Nanobody side chains against a bacterial Dabb family protein

The site on this bacterial Dabb family protein poses a mixed chemical problem. Its helices, strands and loops set greasy leucines, isoleucines and prolines among charged side chains and polar backbone groups, and a binder must cover the former without leaving the latter buried and unpaired.

The target sequence: MFTHVVLFWLKPGTPESARLALESDCTNLLGQIPGLKLISVGRPAMTPRDVVDNSYDIGLCTAFESSEGHDVYQKHPLHLDFISRNKAHWDRVRVVDFK

The starting binder, a 126-residue nanobody: EVQLLESGGGLVQPGGSLRLSCAASGFTFSDVFMSWVRQAPGKGPEWVSGISADGSPTYYADSVQGRFTISRDNSKNTLYLQMNSLRAEDTAVYYCARRERYRDGGSYIVFGEPSRGQGTLVTVSS

Modelled complex:
């Protein structure tokens, strides 16, 4: 299984509507891409432990059967549109991939 | 129970046209992003096209862009694929597909593979 995790930090002043659209686009666009085993999107759970990084605005977790499924996802027209619709709001992006 | 019934496949010459239909039931069709997926003999599934719940925007794989048009009629719970300028490489079983979404504590979670019907065969041959 290939797991792909993305943390988004949004630009200051990004409105709530843009945050909701980013979350919605994850499930409505990215969630339609074939080969996904799991997609989950949300905001920091604010777990009260010092080691927890709560500094991001929106988290996205995807899982694939293999790295090949992730390669297809990255090039998919739905993924390209997701980026196009949302990228203007991103201040920082952190990606963690593991298998 | 979700049901998806594809129809409109057949044998057609290169350069020809076909229109596929998908009759949907068991869910609120007008709320759901719909896709067409195809599977050629001996190959894995290939995503072809998708359409947002209200009919726009629409999306296409590079291999069909400009030749295929996806549409939907939410009053009839029906998804369509107009296929023009067909080529031998378009030969496949075509499926309409949807993926269920679940909400958990304000998050969206999608599990498993998309639901799809039994498919309709399109053969492009001279």
């Amino acid at each position: 299984m290939f797991t792909h995790v993305v943390l988004f930090w949004l630009k200051p002043g990004t409105p709530e509507s843009a945050r909701l659209a980013l979350e919605s686009d994850c499930t409505n666009l990215l969630g339609q891409i074939p080969g996904l085993k799991l997609i989950s999107v949300g905001r920091p759970a604010m777990t009260p432990r010092d080691v927890v990084d709560n500094s991001y605005d929106i988290g996205l977790c995807t899982a694939f059967e293999s790295s090949e499924g992730h390669d297809v996802y990255q090039k998919h027209p739905l993924h390209l549109d997701f980026i196009s619709r949302n990228k203007a709001h991103w201040d920082r992006v952190r990606v963690v991939d593991f298998k | 129970e979700v049901q998806l019934l594809e129809s409109g496949g057949g044998l057609v010459q290169p350069g020809g046209s076909l229109r596929l239909s998908c009759a949907a039931s068991g869910f609120t069709f007008s709320d759901v992003f719909m896709s067409w997926v195809r599977q050629a003999p001996g190959k894995g599934p290939e995503w072809v096209s998708g359409i947002s719940a209200d009919g726009s925007p629409t999306y296409y794989a590079d291999s069909v862009q400009g030749r295929f048009t996806i549409s939907r009629d939410n009053s009839k719970n029906t998804l369509y694929l107009q296929m023009n300028s067909l080529r031998a490489e378009d030969t496949a079983v075509y499926y309409c597909a949807r993926r269920e979404r679940y909400r958990d504590g304000g998050s969206y979670i999608v599990f498993g593979e998309p639901s799809r019907g039994q498919g309709t065969l399109v053969t492009v041959s001279s």

Every structure here is modelled, and every verdict on binding is a prediction drawn from such a model, not a measurement. Numbering runs sequentially along each chain and follows no antibody scheme. Each mutant is made from, and compared with, the template, meaning the best design so far. All swaps are in the binder.

1. Q: In Y59N+Y108F, the CDR2 residue being replaced, Y59, lies against target L29, L78 and D81 and hydrogen-bonds to D81, while Y108 in CDR3 touches target T27. True or false: this mutant is predicted to outperform the template. A: False, it is predicted to underperform. Its placement on the target is uncertain. Asparagine may be too short to do the tyrosine's work, but either swap could be responsible.

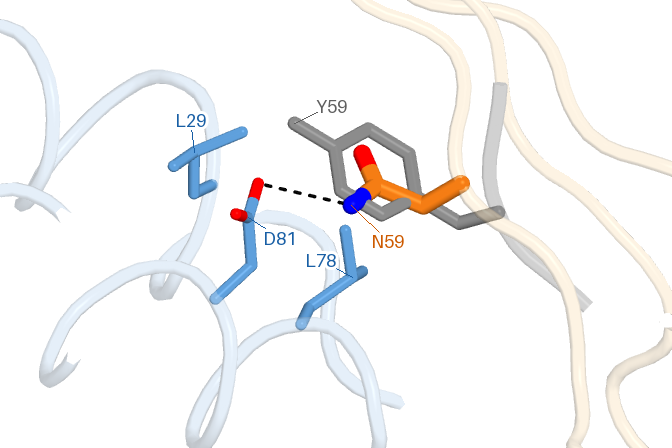
Y59N is shown with target L29, L78 and D81, with the old side chain gray, the new one orange and target residues blue. In every panel, a dashed line is a polar contact in that particular model; the discussion ignores those that don't recur across predictions.

2. Q: Y59P+R99S replaces the same tyrosine, along with a CDR3 arginine that hydrogen-bonds to the backbone of target L36. Does the mutant lose predicted affinity? A: Yes, predicted affinity is lost. No reliable binding geometry emerges. Proline has no hydroxyl to offer target D81 and serine lacks arginine's reach, so both swaps plausibly remove polar links.

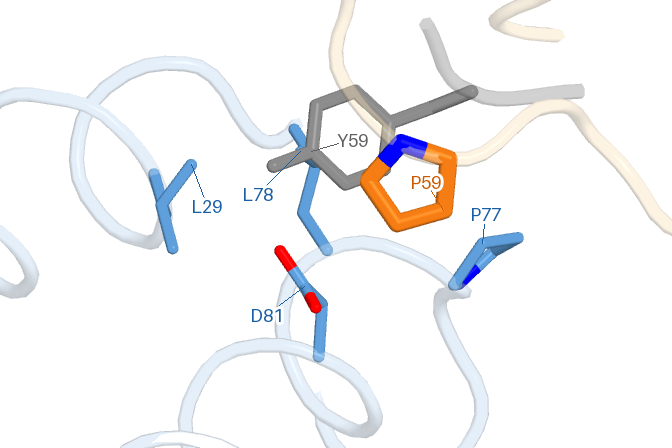
Y59P is shown with target L29, P77, L78 and D81.

3. Q: F33 in CDR1 rests against target Q32 and L78. Does F33E strengthen modelled binding? A: No, modelled binding gets weaker. The new contacts cannot be assigned with confidence, but a charged carboxylate is probably a poor substitute for an aromatic ring beside a leucine.

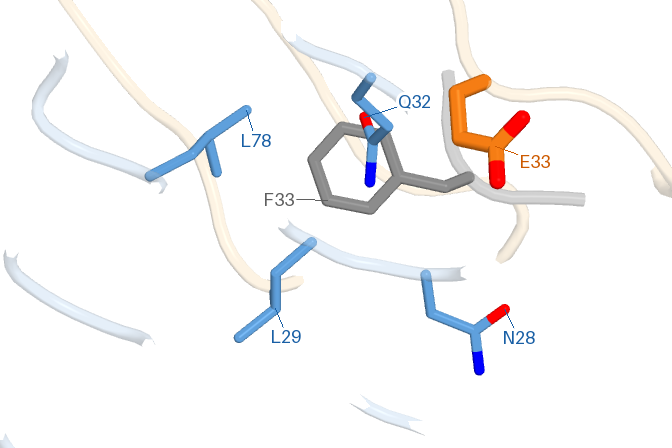
F33E is shown with target N28, L29, Q32 and L78.

4. Q: In CDR3, S107 hydrogen-bonds to the backbone of target V41, and F111 grazes target K37 and L38. Sort S107P+F111P by its predicted effect: stronger binder, weaker binder or no change. A: A weaker binder is predicted. The model settles on no clear arrangement. Proline restricts the backbone and lacks an amide hydrogen, so either swap could spoil the loop's fit along the target strand.

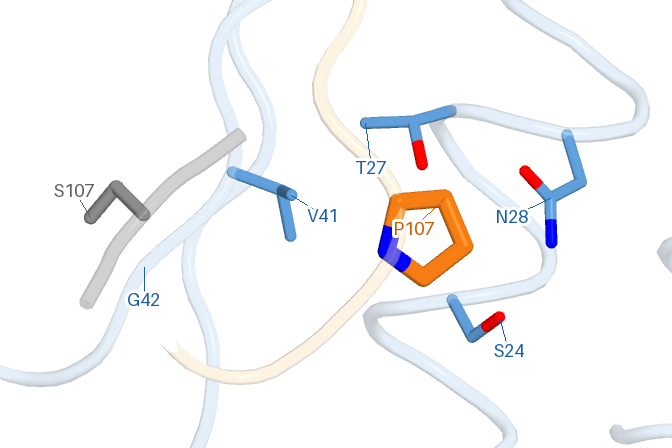
S107P, laid onto the earlier design's pose, is shown with target S24, T27, N28, V41 and G42.

5. Q: S107W changes only the serine that bonds to the backbone of target V41. True or false: the mutant is expected to bind better than the template. A: False, it is expected to bind far worse. No dependable pose is found. The large, mostly nonpolar indole may be more than this spot can accommodate.

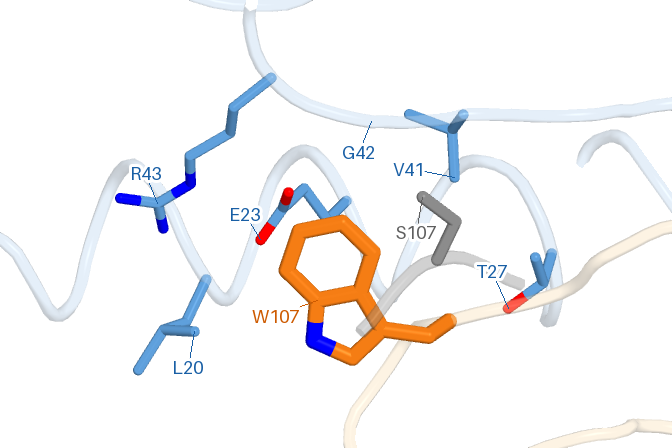
S107W, laid onto the earlier design's pose, is shown with target L20, E23, T27, V41, G42 and R43.

6. Q: S107D puts an acid in place of that serine, the partner of target V41. Is affinity predicted to fall? A: No, it is predicted to rise, and this mutant becomes the template. D107 only brushes target S40, but binder R99 now meets target Q32, and binder F111 gains contact with target L36 and a backbone-to-backbone hydrogen bond with target K37. The benefit seems to come from a reseating of CDR3 more than from the aspartate's own contacts.

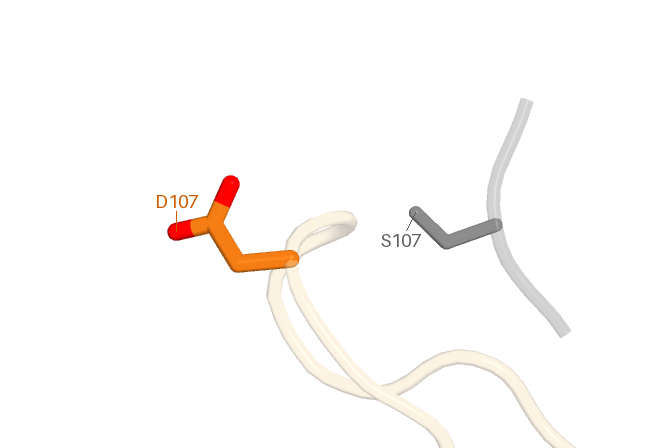
S107D is shown with the old binder laid onto the new pose and no target residue near enough to draw.

7. Q: Binder Y59 now sits against target P77, L78 and D81, still hydrogen-bonding to D81. Does Y59F strengthen computed binding? A: No, computed binding gets far weaker. The complex is no longer modelled with confidence. Since only the hydroxyl is removed, its bond to target D81 is probably an important anchor.

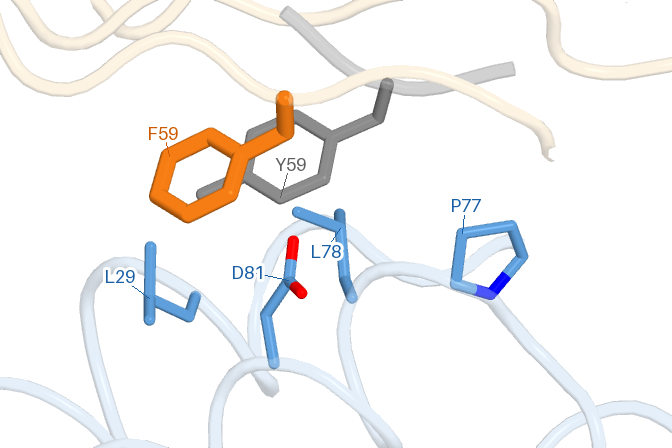
Y59F is shown with target L29, P77, L78 and D81.

8. Q: In CDR3, I109 touches target T27 and I39 and pairs backbones with I39. Binder F111 nestles against target G31 and L36 through I39, pairing backbones with K37. Is I109V+F111Y predicted to be stronger, weaker or unchanged? A: A weaker binder is predicted. V109 merely skims target I39, Y111 skims target K37, and both backbone bonds disappear as other contacts shift. A shortened side chain, a hydroxyl in a largely nonpolar spot, or both may ease the loop off the strand.

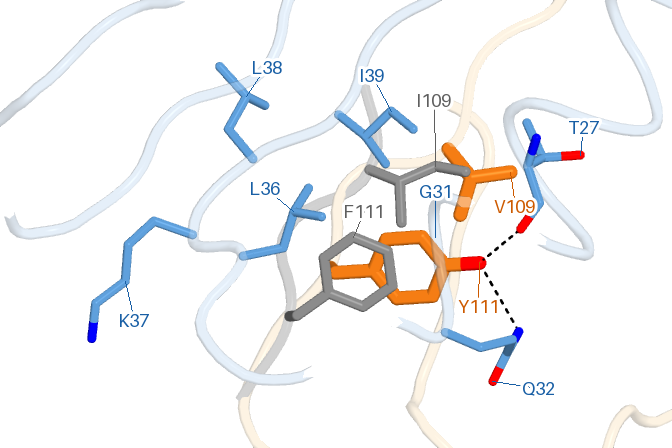
I109V+F111Y is shown with target T27, G31, Q32, L36, K37, L38 and I39.

9. Q: F111P alone replaces the phenylalanine lying against target G31 and L36 through I39. True or false: this mutant is predicted to outbind the template. A: False, it is predicted to fall far short. Its pose is unresolved. Proline supplies neither an aromatic ring nor a backbone amide hydrogen, so both the packing and the pairing with target K37 are likely to suffer.

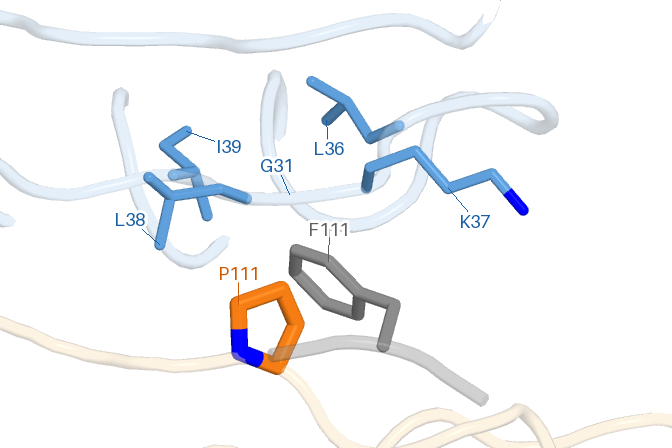
F111P is shown with target G31, L36, K37, L38 and I39.

10. Q: I109F enlarges the residue that contacts target T27 and I39 and bonds to the I39 backbone. Does the mutant lose modelled affinity? A: Yes, the modelled loss is large. F109 makes only glancing contact with those two residues, and the backbone bond is gone. The position apparently depends on isoleucine's shape as well as its greasiness, and the ring may hold the backbones apart.

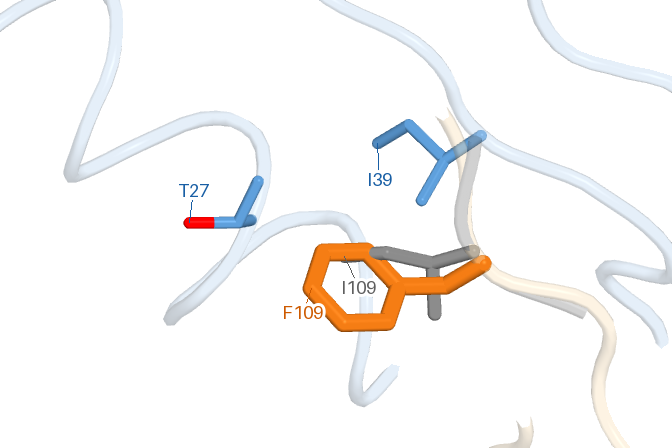
I109F is shown with target T27 and I39.

11. Q: Binder Y108 now leans on target L38 and S40, while F111 covers target G31 and L36 through I39. Does Y108T+F111R strengthen predicted binding? A: No, predicted binding weakens. T108 touches target T27, and R111 keeps only target L38, losing the backbone bond to K37. A positive charge may suit this nonpolar patch beside a lysine poorly, although the two swaps are not separated here.

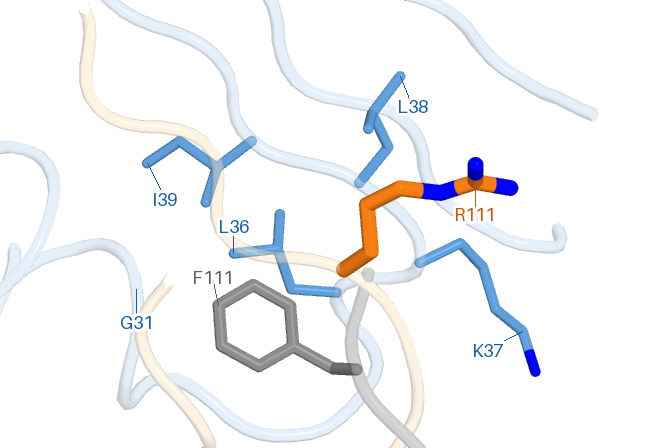
F111R is shown with target G31, L36, K37, L38 and I39.

12. Q: F33L+Y59L replaces two rings, F33 against target Q32 and L78, and Y59 against target P77, L78 and D81. Which bin does the prediction choose: stronger, weaker or no change? A: Weaker, by a wide predicted margin. There is no trustworthy pose to inspect. Leucine is hydrophobic but offers neither a flat face nor a hydroxyl for target D81. The missing hydroxyl might suffice, given Y59F, so the cost of F33L is unknown.

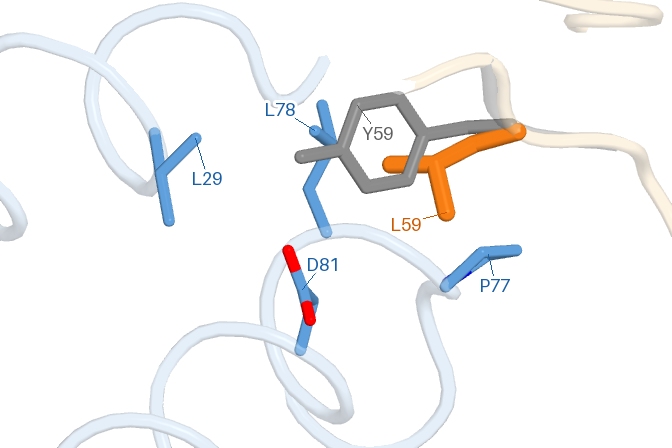
Y59L, laid onto the earlier design's pose, is shown with target L29, P77, L78 and D81.

13. Q: P57 in CDR2 has no consistent target contact, while binder R99 touches target Q32 and hydrogen-bonds to the backbone of target I33 and L36. True or false: P57R+R99K is expected to outperform the template. A: True, it is expected to bind better, and it becomes the template. R57 forms a salt bridge with target D81 and lies against target R85 despite their like charges, and K99 keeps the old arginine's contacts. The salt bridge is a plausible source of the gain, but neither swap is tested alone.

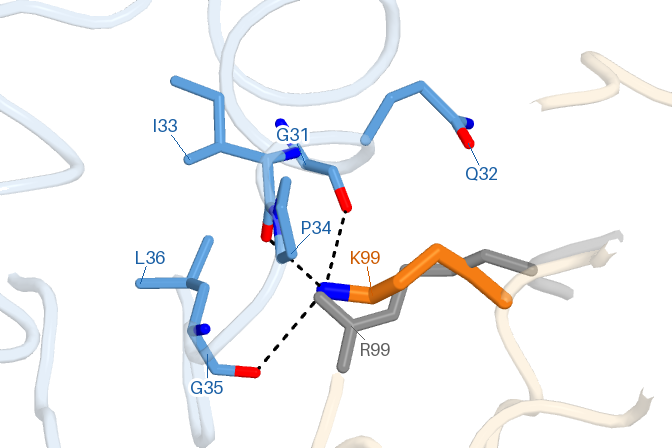
R99K is shown with target G31, Q32, I33, P34, G35 and L36.

14. Q: D107H+Y108T changes neighbours in CDR3, where D107 lightly touches target S40 and V41 and Y108 rests on S40. Does the mutant lose computed affinity? A: No, it gains computed affinity, and both swaps pass into the template. H107 pairs backbones with target V41, while T108 contacts target L38 and S40 and hydrogen-bonds to S40. Together they appear to extend the pairing along the target strand, a geometry that threonine generally favors.

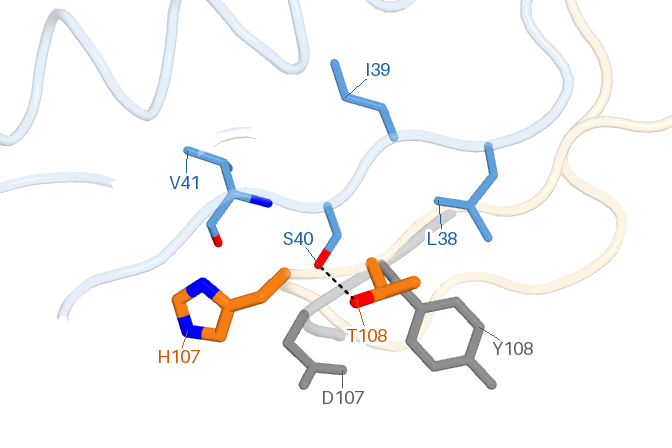
D107H+Y108T is shown with target L38, I39, S40 and V41.

15. Q: Binder H107 holds target V41 through a backbone-to-backbone hydrogen bond. Does H107Q strengthen predicted binding? A: No, predicted binding stays about the same, and the template keeps H107. Q107 makes the same bond. Because that link uses the main chain, these two polar side chains can probably serve equally well.

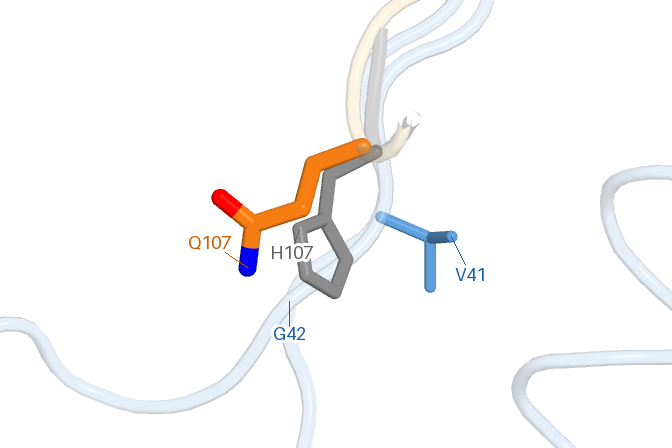
H107Q is shown with target V41 and G42.

16. Q: Binder K99 now touches target Q32 and bonds to the backbone of target G31 and I33, and F111 still covers target G31 and L36 through I39. Sort K99R+F111R by predicted binding: stronger, weaker or no change. A: A far weaker binder is predicted. R99 bonds to the backbone of target G31 and L36, but R111 retains only target L38. The backbone bonds to target K37 and V41 vanish, as does the bond from T108 to target S40, although new hydrogen bonds form elsewhere. F111R is the likelier cause, since earlier templates carry R99, but it is not isolated.

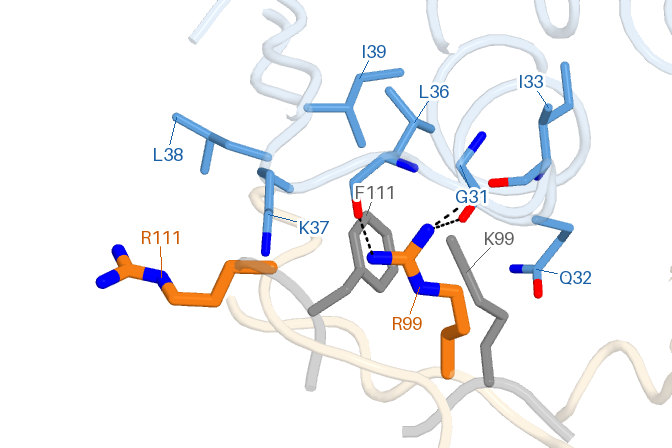
K99R+F111R is shown with target G31, Q32, I33, L36, K37, L38 and I39.

The best design overall is mutant 14, which differs from the start by P57R+R99K+S107H+Y108T and is predicted to bind far better.

Its sequence: EVQLLESGGGLVQPGGSLRLSCAASGFTFSDVFMSWVRQAPGKGPEWVSGISADGSRTYYADSVQGRFTISRDNSKNTLYLQMNSLRAEDTAVYYCARKERYRDGGHTIVFGEPSRGQGTLVTVSS

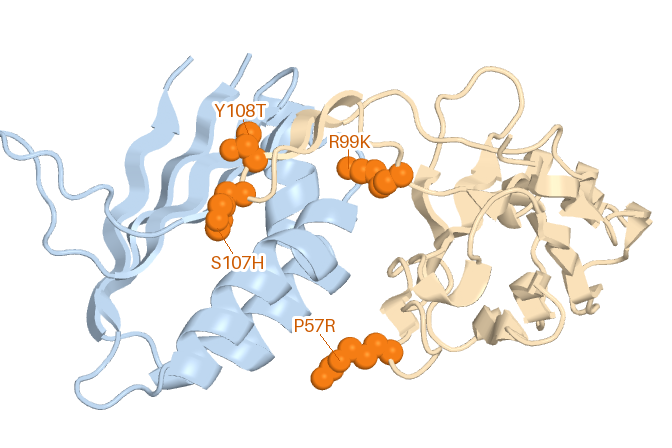
The whole final complex is shown with the target pale blue, the binder pale orange and the side chains that differ from the start as orange spheres.

The predictions favor a binder that engages two surfaces. At the target's helices and nearby loops, they favor an aromatic F33 against target Q32 and L78, and a tyrosine at binder position 59 whose hydroxyl reaches target D81. Framework W47, never swapped, covers target P34, H76 and P77. The best design also offers R57 to target D81 and a long, basic side chain at binder position 99 to the target backbone around Q32.

Along the target strand, the predictions favor a CDR3 that pairs backbones with target K37, I39 and V41. That calls for phenylalanine at binder position 111, isoleucine at 109, and a polar residue such as histidine or glutamine at 107, alongside a threonine at 108 that bonds to target S40. In the binder, they argue against an acid at 33, loss of the hydroxyl at 59, tryptophan at 107, phenylalanine at 109 and proline at 111. Tyrosine and arginine at 111 also look unfavorable, though each is seen only with a second swap.